# Reviewing a minibinder against a bacterial B-glycosyltransferase

The binder covers a surface of a bacterial B-glycosyltransferase where a β-strand runs between two helices, with hydrophobic side chains in the middle and charged ones around them. The 64-residue starting design pairs its first strand with that target strand, and rests its helix and neighbouring strands on the flanking helices.

Target sequence: MDIIVKLEVDMTLTVAMITLNEEKNLERTLKSVQDFADEIVIVDSGSTDKTEEIAKKFGAKFVYQQWLGYGPQRNRAIELSTSDWILNIDADEEISPELANKIKAIKENSRYKVYKINFMSVCFNKK

Starting binder sequence: MKVVVLFKRDPETGELKLIILVEENGEIRIYKLPSKDALEKVNKVRDGEWELLPDGEEVDDSEV

Folding the sequences together gives this model.
């Protein structure tokens, strides 16, 4: 007799991005991901506009790092991310509903671990 | 065309595995890349060098 055991595992997702003076785009981008973002991490290289204000409105972890190039800045945001999943996007990359649904599905499908336990096989292996 | 990068953290090792989502004309393709140099590849893709994706394997939703 086969027994199907479905373990529900709480998977989390960080949205990680870098910013510099993104007040025109950031709110739209954050709104497009807020339904599935458990954590928002923003590495900022010295914004002087409303970027920080907007980021904090969405509860983002807002961290300053001197500009070291795209690679180092994005790497820092990923290092600060604590979730099982990390979505790395630019501050002006509003996520379409279709792409958001795909990401949500990927996250949800990773939520369950399915075990098939053959009861007779387990007993037999205990010789 | 939009290129979006997901990382999946291995819960035991903390290793990040790279998954690329490419949205073009309403279609979404998924590429799975080796974890080696994943962050460097992400930066190249997002800087407009997305054609470097061919060293990844295109997968369907069930393979992610």
């Amino acid at each position: 007799m086969d027994i199907i055991v479905k373990l529900e595992v709480d998977m989390t997702l960080t949205v990680a991005m870098i910013t510099l003076n993104e007040e025109k785009n950031l709110e739209r981008t954050l709104k497009s991901v807020q339904d599935f973002a458990d954590e928002i991490v923003i590495v900022d290289s010295g914004s002087t506009d409303k970027t920080e204000e907007i980021a904090k409105k969405f509860g983002a972890k807002f961290v300053y790092q001197q500009w070291l190039g795209y690679g180092p800045q994005r790497n820092r945001a990923i290092e600060l991310s604590t979730s099982d999943w990390i979505l790395n996007i630019d501050a002006d990359e509003e996520i379409s509903p279709e792409l958001a649904n795909k990401i949500k599905a990927i996250k949800e499908n990773s939520r369950y671990k399915v075990y098939k336990i053959n009861f007779m096989s387990v007993c037999f292996n205990k010789k | 065309m939009k290129v979006v990068v997901l990382f999946k953290r291995d819960p035991e090792t903390g290793e990040l595995k790279l998954i690329i989502l490419v949205e073009e004309n309403g279609e979404i393709r998924i590429y799975k890349l080796p974890s080696k140099d994943a962050l460097e590849k992400v930066n190249k893709v997002r800087d407009g060098e997305w054609e470097l994706l061919p060293d990844g394997e295109e997968v369907d939703d069930s393979e992610v």

All structures and binding changes here are computed, not measured. Each trial makes one or more replacements in the parent sequence, meaning the best binder up to that point.

## Trial 1: V5Y and D61E

Together, V5Y and D61E are predicted to strengthen binding. In the binder's first strand, Y5 keeps valine's backbone hydrogen bond to target N88, while loop residue E61 keeps aspartate's packing and salt bridge with target K102. Binder I30 gains contact with K102, but binder R46 loses its links to target E93 and the N88 backbone. These contacts do not clearly explain the gain or single out either replacement. Both are carried forward.

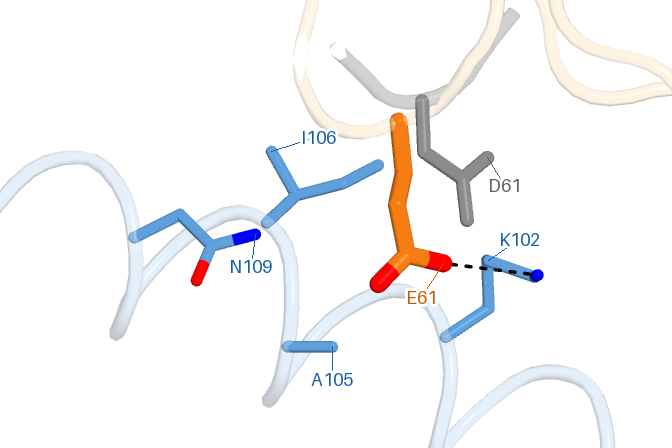
Binder D61E beside target K102 and N109, with the old side chain gray, the new one orange and target residues blue. The close-ups each come from a single predicted structure, whose polar contacts are dashed; only those that persist from model to model count as bonds in the text.

## Trial 2: Y5P

With Y5P, predicted affinity rises. Proline retains the backbone hydrogen bond to target N88 and adds packing against it, and binder R46 regains its salt bridge to target E93. The compact ring may fit this spot and restrain the strand better than tyrosine, offsetting lost packing elsewhere against target L99 and I106. P5 enters the parent sequence.

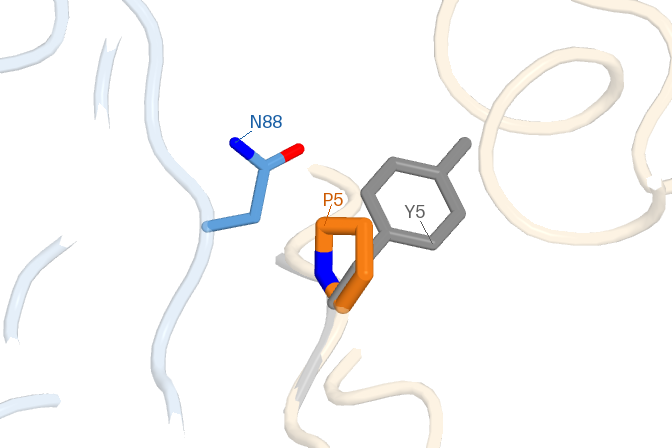
Binder Y5P next to target N88.

## Trial 3: I30T and R46M

The pair I30T and R46M is predicted to weaken binding. In the binder's helix, M46 lies against target R74, N88, I89 and D90, but cannot form arginine's salt bridges to D90 and E93. In the third strand, I30 rests on target K102 and I106, whereas the smaller T30 only grazes K102. Either loss could be responsible, and neither replacement is kept.

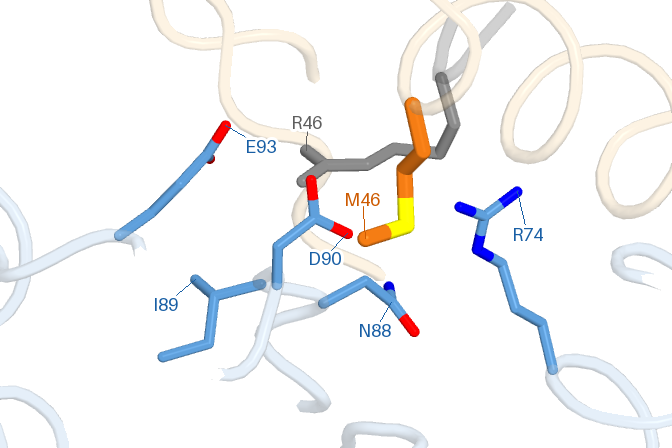
Binder R46M among target R74, N88, D90 and E93.

## Trial 4: K2R

K2R leaves predicted affinity about where it was. At the start of the binder's first strand, lysine and arginine both hydrogen-bond to the backbone of target E94. Charge and contact are preserved, and the parent sequence retains K2.

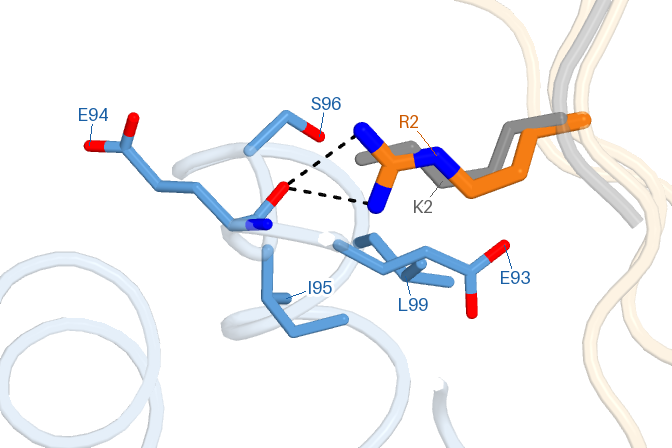
Binder K2R near target E93, E94 and S96.

## Trial 5: V4Q

Predicted affinity falls sharply with V4Q. Valine in the binder's first strand sits against target L87, and glutamine trades that contact for a hydrogen bond to target E93. The position appears to need nonpolar packing, for which a hydrogen bond that competes with water is a poor substitute. V4 stays.

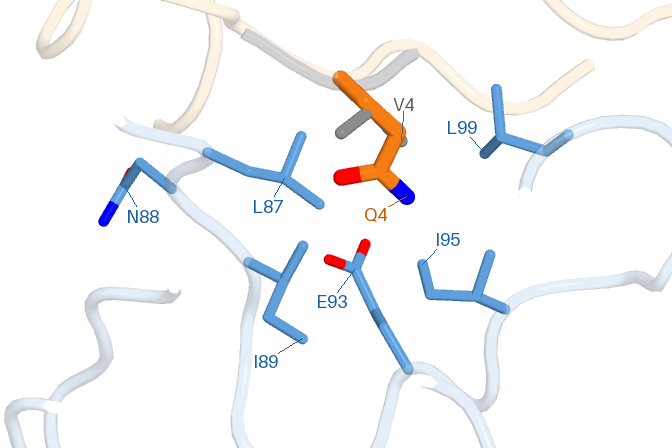
Binder V4Q with target L87, E93 and L99.

## Trial 6: V42F

The replacement V42F is predicted to strengthen binding. From the binder's helix, valine scarcely reaches target N88, while phenylalanine packs against R74, I78 and N88. The larger ring probably fills open space between the target's helix and strand, outweighing the packing that binder P5 loses against N88. F42 is carried forward.

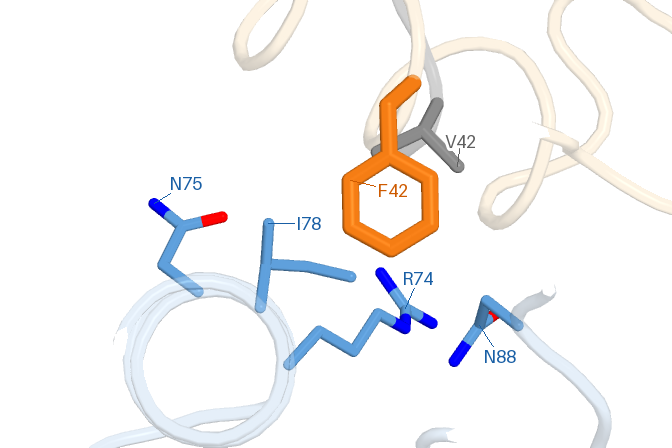
Binder V42F facing target R74, I78 and N88.

## Trial 7: K2R

Tried in the parent sequence containing F42, K2R makes no appreciable difference to predicted binding. Arginine keeps the hydrogen bond to the target E94 backbone and adds packing and a salt bridge with E93. The cost of ordering and desolvating a long charged side chain may cancel that benefit. The replacement is not adopted here.

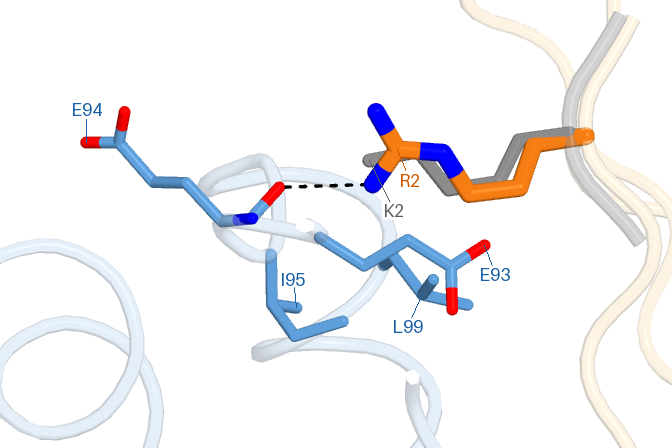
Binder K2R alongside target E93, E94 and I95.

## Trial 8: K8H, L21E and R46W

Combining K8H, L21E and R46W is predicted to weaken binding greatly. The variant cannot be placed reliably on the target, so its contacts are unknown. In the parent sequence, K8 leans on target W85, L21 meets target L99 and I103, and R46 forms salt bridges with target D90 and E93. Putting a charge against the hydrophobic patch, or a bulky neutral ring against the acidic pair, could each be costly, but the effects cannot be separated. All three are discarded.

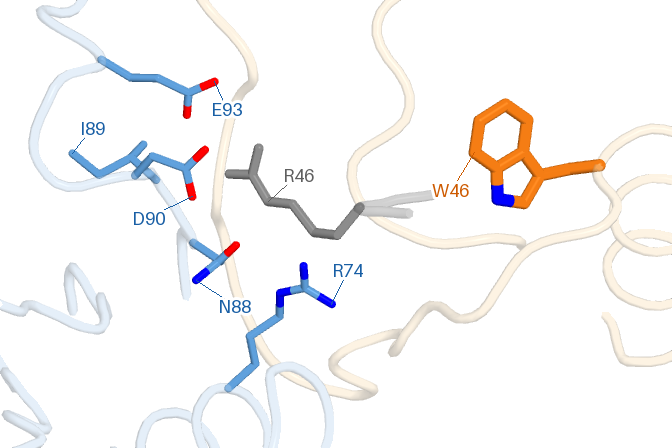
Binder R46W, laid onto the parent sequence's pose, with target R74, N88, D90 and E93.

## Trial 9: K2R, K17R and L33F

Predicted affinity rises when K2R, K17R and L33F are made together. R2 holds the target E94 backbone as lysine does, and positions 17 and 33, in the binder's second and third strands, have no persistent target contact before or after. Elsewhere, binder V4, P5 and L16 regain packing against target L99, N88 and I86, respectively.

Since K2R alone changes little, the other replacements or the combination may help indirectly, perhaps by adjusting how the sheet sits. All three join the parent sequence.

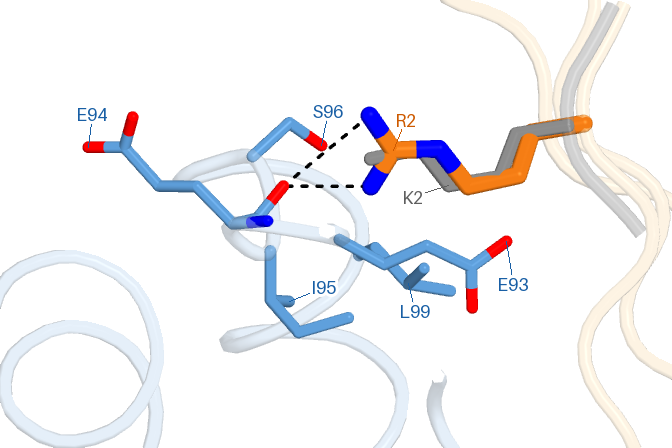
Binder K2R with target E93, E94 and L99.

## Trial 10: P5F, L6Q and E61A

P5F, L6Q and E61A bring a large fall in predicted affinity. Binder F5 keeps the backbone hydrogen bond to target N88 but loses proline's packing. Binder L6 nestles among target W85, L87 and I106, whereas polar Q6 only skims the surface. A61 gives up glutamate's salt bridge to target K102 and hydrogen bond to N109.

The binder also shifts, and its V4 and L21 lose hydrophobic contacts. With several anchors disturbed at once, no single replacement can be blamed, and none is kept.

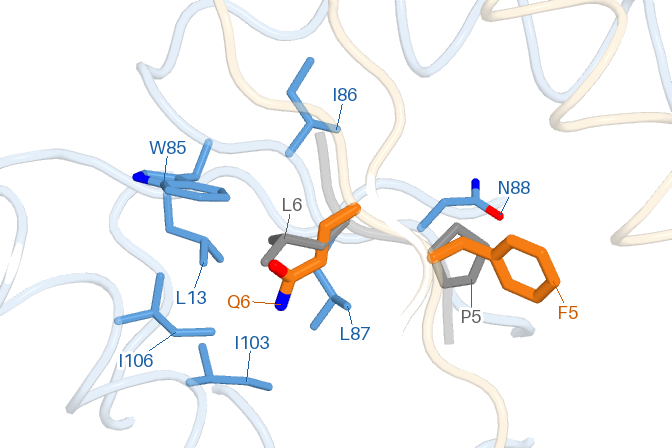
Binder L6Q and P5F against target W85, L87, N88 and I106.

## Trial 11: F42H

F42H alone is predicted to weaken binding severely. Histidine touches and hydrogen-bonds to target N88 but loses phenylalanine's packing against R74 and I78. The binder's first strand also loosens, with P5 losing its backbone bond to target N88 and V4 leaving target L87. Taken with the valine comparison, this suggests that position 42 needs both bulk and hydrophobicity. F42 remains.

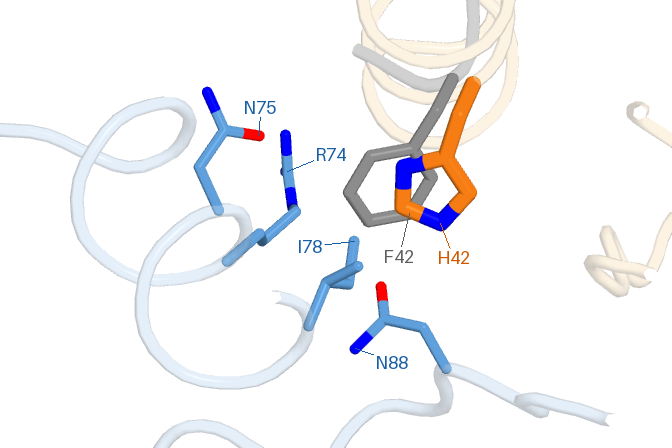
Binder F42H beside target R74, I78 and N88.

## Trial 12: R46K and P54D

With R46K and P54D, predicted binding is essentially unchanged. Binder K46 preserves the salt bridge to target D90 and a hydrogen bond to N88, though it lacks arginine's links to E93 and the N88 backbone. Binder loop position 54 makes no lasting target contact as either residue. The parent sequence stands.

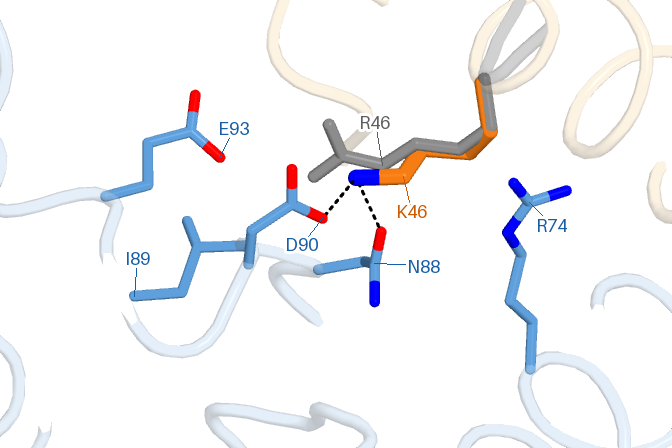
Binder R46K near target N88, D90 and E93.

## Trial 13: E23Q and I30L

Predicted affinity holds roughly level with E23Q and I30L. In the binder's second strand, Q23 removes a negative charge near target E98 and packs against L99, but gives up a hydrogen bond to S96. Binder L30 settles against target I106, which isoleucine only brushes in this parent sequence. Contacts elsewhere are both gained and lost, so the effects may cancel. Neither replacement is retained.

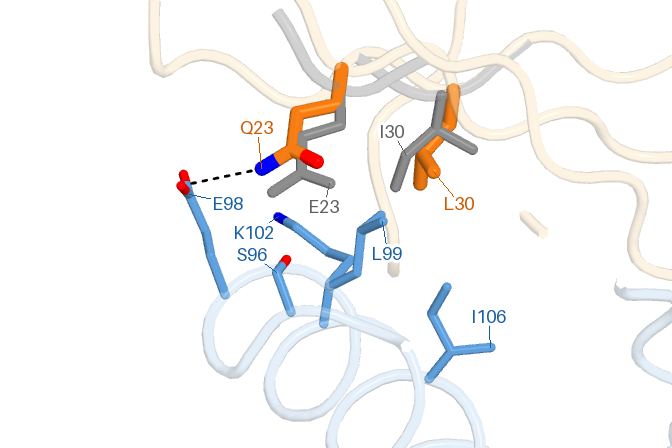
Binder E23Q and I30L with target S96, E98, L99 and I106.

## Trial 14: R46K

On its own, R46K has little effect on predicted affinity. Lysine again keeps contact with target R74, a hydrogen bond to N88 and the salt bridge to D90. Arginine's additional bonds to E93 and the N88 backbone therefore seem dispensable while a positive charge still reaches D90. The parent sequence keeps R46.

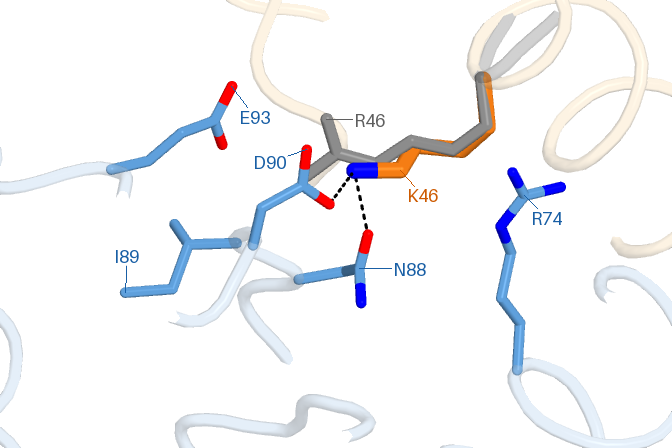
Binder R46K among target R74, N88, D90 and E93.

## Trial 15: L6Q, K8Q and L21M

The set L6Q, K8Q and L21M is predicted to weaken binding. Binder Q6 still touches target L87 but loses W85 and I106. Binder Q8 maintains lysine's contact with W85, and M21 extends leucine's reach from target L99 and I103 to K102 and I106. Binder V4 and P5 also lose packing. A polar amide at hydrophobic position 6 is a plausible cause, consistent with trial 10, although L6Q is never tested alone. The set is dropped.

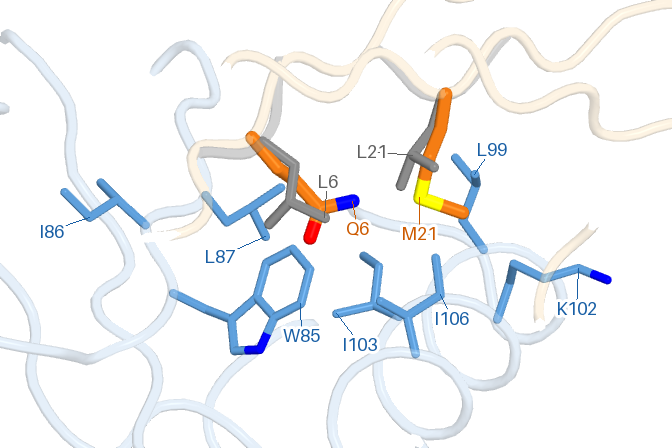
Binder L6Q and L21M facing target W85, L87, L99, I103 and I106.

## Trial 16: R2G, F7R and L16F

Predicted affinity falls steeply with R2G, F7R and L16F. No dependable bound arrangement emerges, so only the old contacts offer clues. Binder F7 pairs with the backbone of target I86 and covers I78 and I86, binder L16 also touches I86, and binder R2 bonds to the target E94 backbone. Arginine at position 7 would bring charge onto a nonpolar patch, though glycine's flexibility or crowding by F16 could also contribute. None is carried forward.

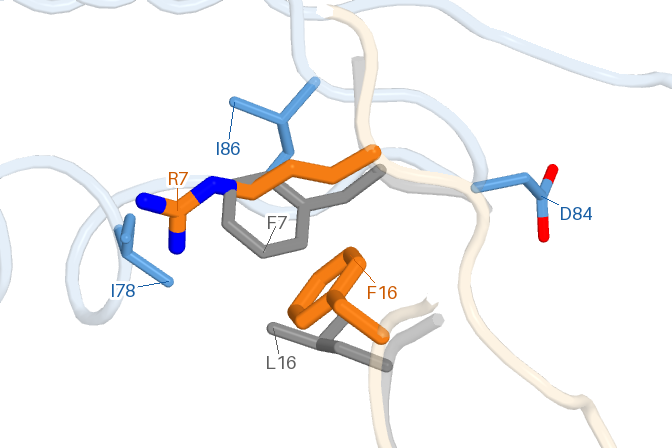
Binder F7R and L16F with target I78, D84 and I86.

## The resulting design

The best design comes from trial 9 and differs from the start by K2R, V5P, K17R, L33F, V42F and D61E. It is predicted to bind far more strongly than the starting design, and its interface is modelled with confidence.

Final binder sequence: MRVVPLFKRDPETGELRLIILVEENGEIRIYKFPSKDALEKFNKVRDGEWELLPDGEEVDESEV

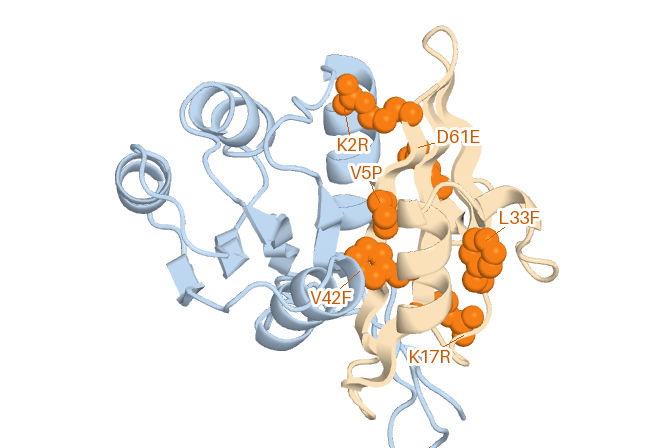
The whole final complex, with the target pale blue, the binder pale orange and side chains that differ from the start as orange spheres.

## What this target wants from a binder

The predictions favor a first strand that pairs with the target backbone at D84, I86 and N88, through binder positions 9, 7 and 5, with proline preferred over tyrosine at 5. Around this pairing they favor hydrophobic side chains: binder V4 and L6 over target L87 and its neighbours, binder F7 over target I78 and I86, and binder L21 over target L99 and I103. The evidence is clearest for V4, since the others change only in combination.

In the binder's helix, the predictions favor a large nonpolar ring at 42, against target R74, I78 and N88. They also appear to favor a positive charge at 46 that reaches target D90, with arginine and lysine serving about equally. An acidic residue at binder position 61 complements target K102, though its contribution is not isolated.

The changes to avoid are polar replacements at binder positions 4 and 42, and probably at 6, 7 and 21, along with loss of the charge at 46. Conservative swaps at the rim, such as K2R alone or E23Q with I30L, do little for predicted affinity.